Side-chain variation in a minibinder against a Bacillaceae polyketide cyclase family protein

The surface covered by the binder has a helical side and a side formed by strands, with hydrophobic residues on both and several arginines around them. It belongs to a Bacillaceae protein of the polyketide cyclase / dehydrase and lipid transport family.

Target sequence: MADFEASVIIRKPIEEVYEYVSNMENMSEFMPNVVKIDKPSDGFLMPGDKVLETRMIRGRETRNELEIVENEKNKHFSYRSDINGLQSTYRYRFSEADGGTKAHFEAIIKTTGLRMRITKRFIVDMLKREDGNQMSYLKDALEGTGPTL

Starting minibinder, 76 residues: DNLVLDIKELKGLIMDLGGFENEEEKRDAEIVRKVAEKYKDTKDEDLTPDDRKEIREALKDGRELLFILKARAANQ

Backbone model:
Amino acid sequence: MADFEASVIIRKPIEEVYEYVSNMENMSEFMPNVVKIDKPSDGFLMPGDKVLETRMIRGRETRNELEIVENEKNKHFSYRSDINGLQSTYRYRFSEADGGTKAHFEAIIKTTGLRMRITKRFIVDMLKREDGNQMSYLKDALEGTGPTL
Amino acid sequence: DNLVLDIKELKGLIMDLGGFENEEEKRDAEIVRKVAEKYKDTKDEDLTPDDRKEIREALKDGRELLFILKARAANQ
């Protein structure tokens, strides 16, 4: 069960939407606090590949390693990070819909132990504040209608 | 939903983890500690709107600090 999620209909072909999202260098275009994604090499990201995400939080660049979990053309793209016993997975699903592409995002945060469950609540609240609106920004970026970030 | 419990728990998490690297992080942690201490014996239902605003601001900043500290620990 997702800790937070969002869906949007984007008026673009499914291949275009999927390719935009799965090319992770584009993340800074729809996730305002992501500064950049560093890939070890150009090209298609495979499950098990790792990238380095840089976020700006409270004026400080914070770096996290992300591992690709799923990458199925026009269907699924997902990645996860392990942040000291707190595993977060961001999952994107794509399907054809009247008027374009339905894109669905889920965030799934897993922990163990009671103390980590309390930590989870605080981290989920922070991530939802940072990333909860990304899908509307994604729509705006792909359709060329978004406000300047 | 209990803001007094929340700030006390967040304070515990931040202080247990530690690893502050600069004066801004130390100041943010100190704010969380002071707010938790200020309200430690106050019932949540007795909080005024101004009290809730103070606690919510400390919670917002403290959650961001917790994320930074957790991410830093994961990268070491």

All structures and outcomes described here come from computation, not measurement. Each variant is compared with the parent sequence, the best design up to that point, which changes only where stated.

The first variant, R63W, alters an arginine in binder helix 3 that lies against target Phe122 and Asp125. It is disfavored by the calculation. No reliable binding arrangement emerges, so poor accommodation of the bulky indole is only a possible explanation.

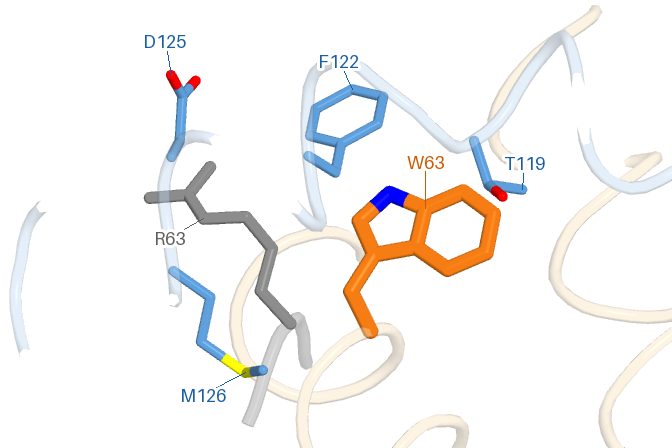
R63W beside target Thr119, Phe122, Asp125 and Met126, with the old side chain gray, the new one orange and the target residues blue. Only one of the repeated predictions is pictured each time, with dashes for its possible hydrogen bonds; the text goes by what most predictions agree on, which may be fewer bonds.

In binder helix 1, E9A removes a glutamate that touches target Ile118 and Phe122 and pairs with Arg121. Predicted binding is essentially unchanged. Alanine keeps only the Phe122 contact, which binder Leu66 now shares, suggesting that this salt bridge contributes little overall.

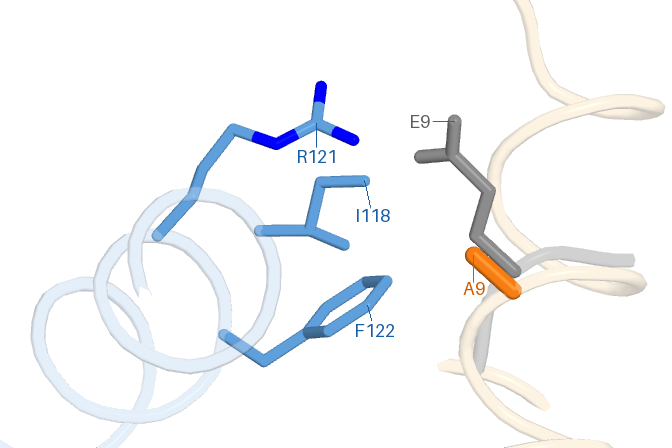
E9A with target Ile118, Arg121 and Phe122.

E9D shortens the same glutamate while preserving its charge. The variant comes out level with the parent sequence. Aspartate retains target Ile118 and Phe122 but loses Arg121, again implying that the bridge is dispensable.

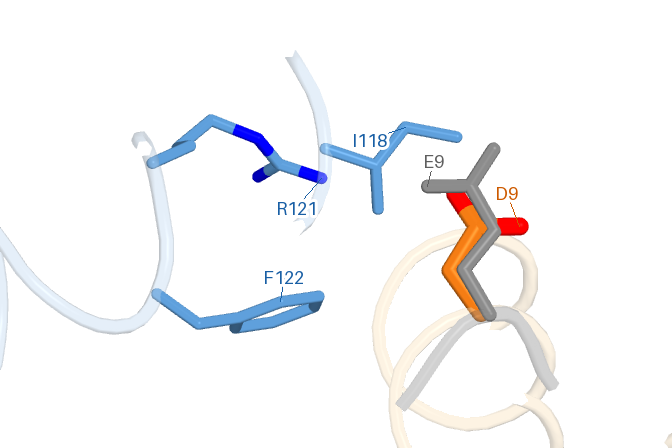
E9D with target Ile118, Arg121 and Phe122.

R63V puts a small branched residue in place of the binder arginine beside target Phe122 and Asp125. This mutation is predicted to improve binding and enters the parent sequence. Valine meets target Phe122, Ile123 and Met126, a nonpolar patch that probably suits it better than a long charged chain. Helix 1 contacts also shift: binder Glu9 trades target Arg121 for Arg115, binder Leu10 and Leu13 lose Phe122, and Leu13 gains target Met116.

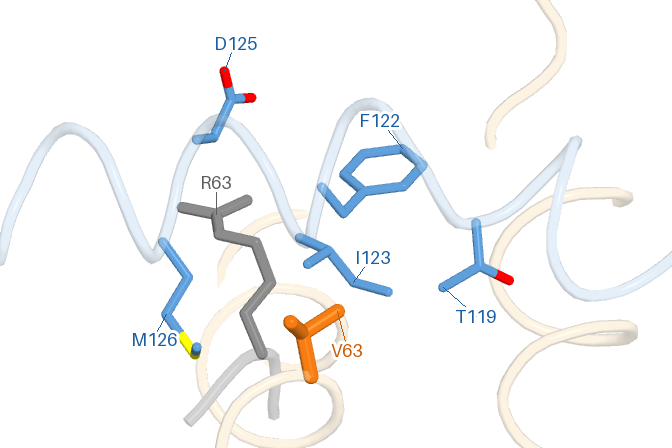
R63V with target Phe122, Ile123, Asp125 and Met126.

Binder Leu10 now only grazes target Thr119, and L10K gives this position a positive charge. The variant is a far poorer predicted binder and cannot be placed on the target with confidence. Leucine may support the binder's own helical packing, a role that lysine would fill badly.

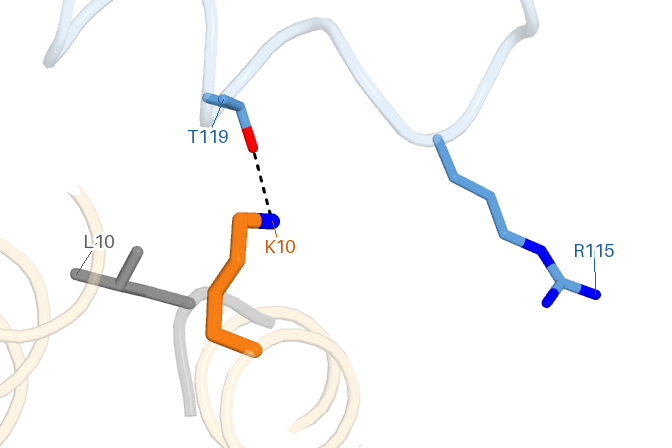
L10K with target Arg115 and Thr119.

N2E introduces an acid at a binder loop residue in marginal contact with target Arg121. It comes out behind in the prediction. The glutamate forms no salt bridge and merely brushes target Ile118, while binder Leu13 loses target Thr119 and binder Lys70 gains target Ile83. These changes do not clearly explain the result.

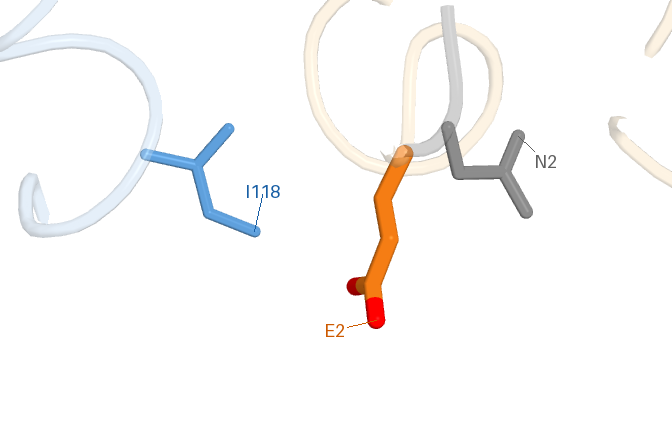
N2E with target Ile118.

F67Y adds a hydroxyl to the helix 3 ring seated among target Ile57, Ile83, Leu86 and Met126. The calculation strongly favors this mutation, and it is carried forward. Tyrosine keeps those neighbors, reaches target Thr62 and hydrogen-bonds to target Asn64, while binder Lys70 gains target Ile83. The likely advantage is that the ring still fills a hydrophobic site while the hydroxyl finds a partner at its polar edge.

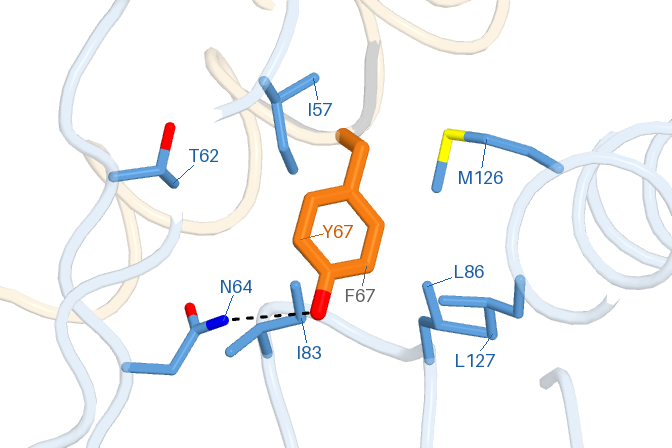
F67Y with target Ile57, Thr62, Asn64, Ile83, Leu86 and Met126.

The adjacent binder residue, Ile68, rests on target Ile57, and I68L changes only its branching. The mutation is expected to reduce affinity. Leucine contacts target Arg60 instead, and the contacts of binder Tyr67 with target Thr62 and binder Lys70 with target Ile83 disappear. Shape, and not just hydrophobicity, seems to matter here.

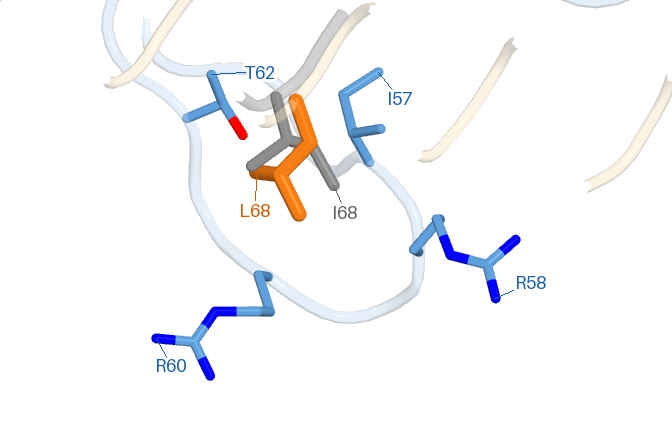
I68L with target Ile57, Arg60 and Thr62.

K60I replaces a helix 3 lysine that lies against target Arg129, close to its like charge. The variant is a poorer predicted binder. Isoleucine hardly reaches the arginine, so the lost contact along the lysine chain may outweigh any relief from repulsion.

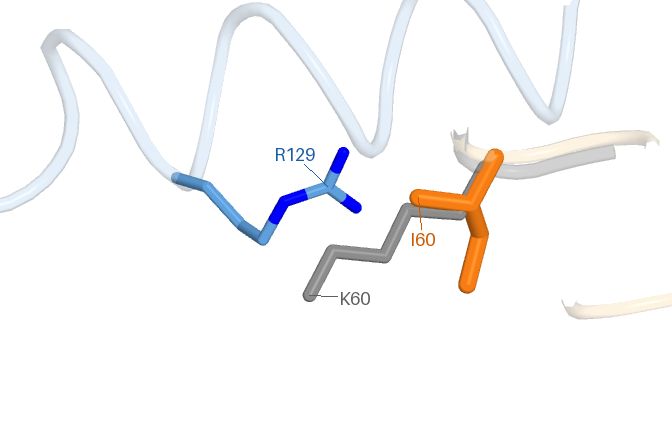
K60I with target Arg129.

Y67Q exchanges the binder tyrosine, which spans the target strands and Met126 and bonds to Asn64, for a flexible amide. It falls far behind in the prediction. Of the tyrosine's partners, only target Met126 remains. Hydrogen-bonding capacity apparently cannot substitute for a ring that fills the site.

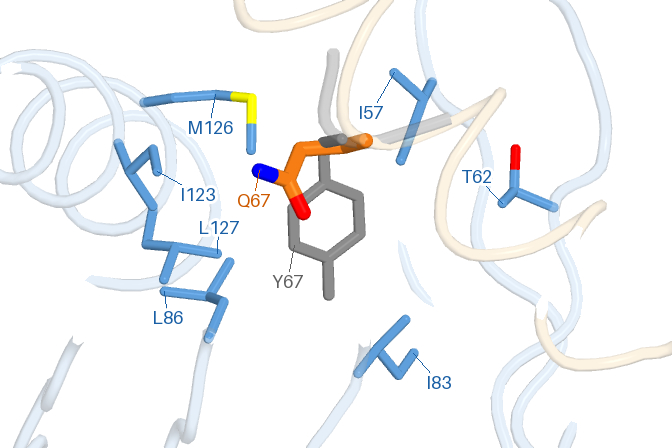
Y67Q with target Ile57, Thr62, Ile83, Leu86 and Met126.

L10N places a neutral polar residue where the helix 1 leucine skims target Thr119. It is predicted to impair binding severely. Asparagine makes the same faint contact, while binder Leu13 loses Thr119 and binder Leu5 gains target Ile118. Together with the lysine result, this suggests that the binder needs a hydrophobic residue here for its own structure.

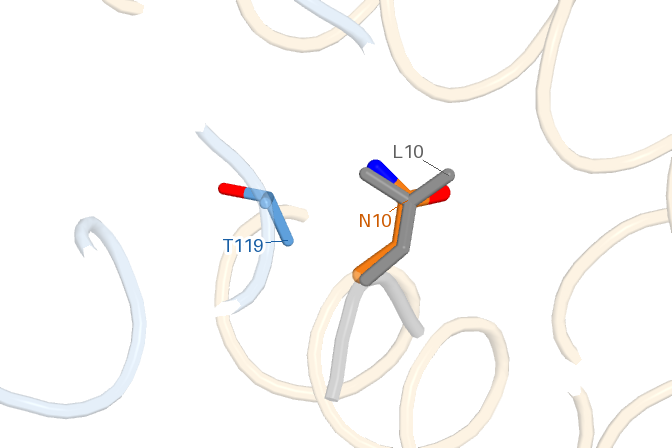
L10N with target Thr119.

Binder Ala71, in helix 3, lightly touches target Thr62, Arg63, Asn64 and Ile83, and A71Y enlarges it considerably. The variant is strongly disfavored by the calculation. Tyrosine engages these residues more fully, but binder Asp61 no longer lies against target Arg58, and helix 1 contacts rearrange, breaking the bridge from binder Glu9 to target Arg115. The ring may wedge the binder out of position.

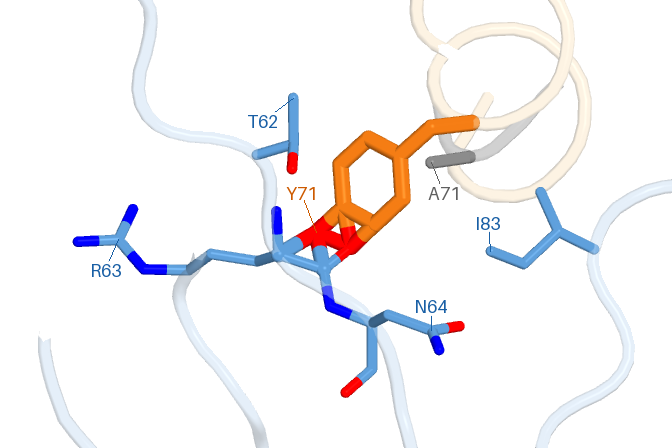
A71Y with target Thr62, Arg63, Asn64 and Ile83.

V63W substitutes tryptophan for the binder valine nestled against target Phe122, Ile123 and Met126. It is expected to reduce affinity sharply. As with the earlier tryptophan, no dependable model of the complex results, consistent with a site that has room for only a compact nonpolar group.

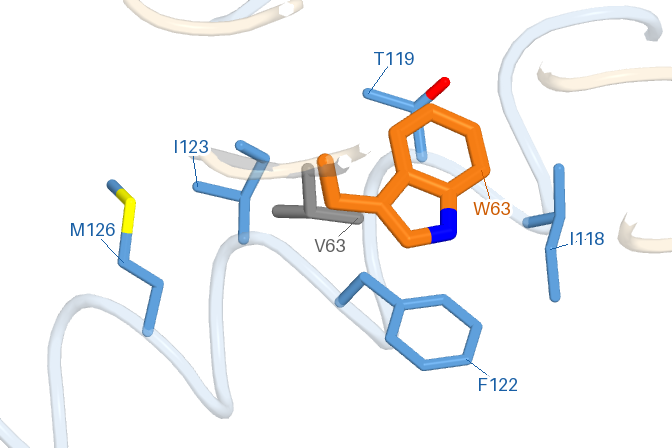
V63W with target Phe122, Ile123 and Met126.

E9A is next made in the parent sequence containing Val63 and Tyr67, where binder Glu9 touches target Ile118 and forms a salt bridge with Arg115. The variant comes out ahead in the prediction and becomes the parent sequence. Alanine touches both residues without the bridge, binder Leu5 gains target Ile118, and binder Leu13 loses target Thr119. A small, helix-favoring residue may fit the altered helix 1 contacts better, which could explain why the same mutation was neutral earlier.

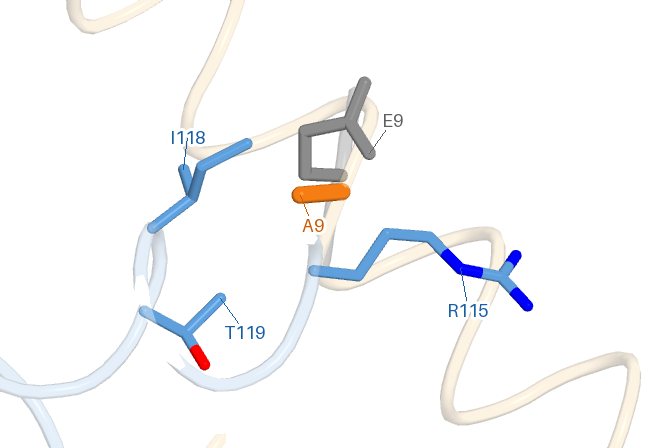
E9A with target Arg115, Ile118 and Thr119.

I68F puts an aromatic ring in place of the binder isoleucine on target Ile57. The calculation shows no clear preference. Phenylalanine lies against target Arg60 and Thr62, and Arg60 pairs with binder Asp28 instead of Glu21 and Glu25. Binder Tyr67 and Leu13 also gain target Leu127 and Thr119, respectively. Gains and losses plausibly cancel, and isoleucine is retained.

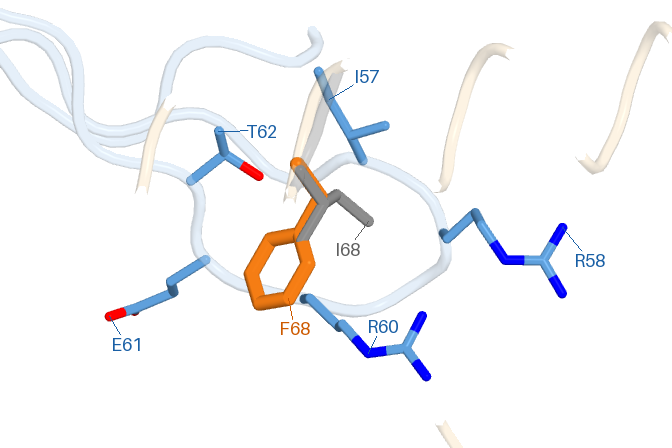
I68F with target Ile57, Arg60 and Thr62.

D6L removes a helix 1 aspartate that pairs with target Arg121 and touches Phe122. The result is a much poorer predicted binder. Leucine contacts target Ile118 and Phe122 but cannot form the salt bridge, which appears to be worth more than the added nonpolar contact.

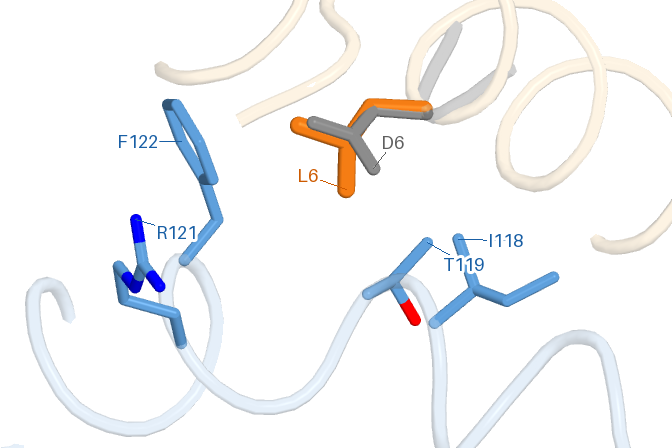
D6L with target Ile118, Arg121 and Phe122.

The best design of the series combines E9A, R63V and F67Y. It is a far better predicted binder than the starting design, and its interface is modelled with confidence.

Final sequence: DNLVLDIKALKGLIMDLGGFENEEEKRDAEIVRKVAEKYKDTKDEDLTPDDRKEIREALKDGVELLYILKARAANQ

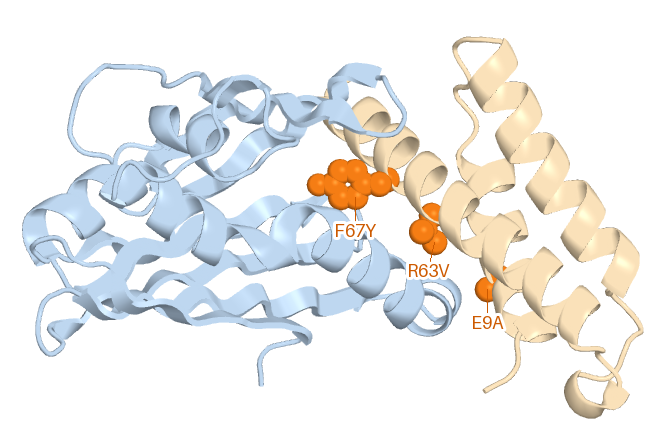
The final complex, with the target pale blue, the binder pale orange and the side chains changed by E9A, R63V and F67Y as orange spheres.

Against this target, the predictions favor an interface built around binder helix 3. Position 67 does best with tyrosine, whose ring lies among target Ile57, Ile83, Leu86 and Met126 and whose hydroxyl can reach Asn64. Position 63 prefers compact, nonpolar valine against target Phe122, Ile123 and Met126. Nearby, the binder is best left with alanine at 71, lysine at 60 and either isoleucine or phenylalanine at 68. In helix 1, the calculations favor aspartate at 6 opposite target Arg121, leucine at 10 and, once Val63 and Tyr67 are present, alanine at 9. Other binder acids pair with target Arg58, Arg60, Arg115 and Arg129, although their individual contributions are untested.

The predictions argue against large aromatic residues at binder positions 63 and 71, polar residues at 10, and loss of the ring at 67 or the acid at 6. Less strongly, they disfavor leucine at 68, isoleucine at 60 and glutamate at 2.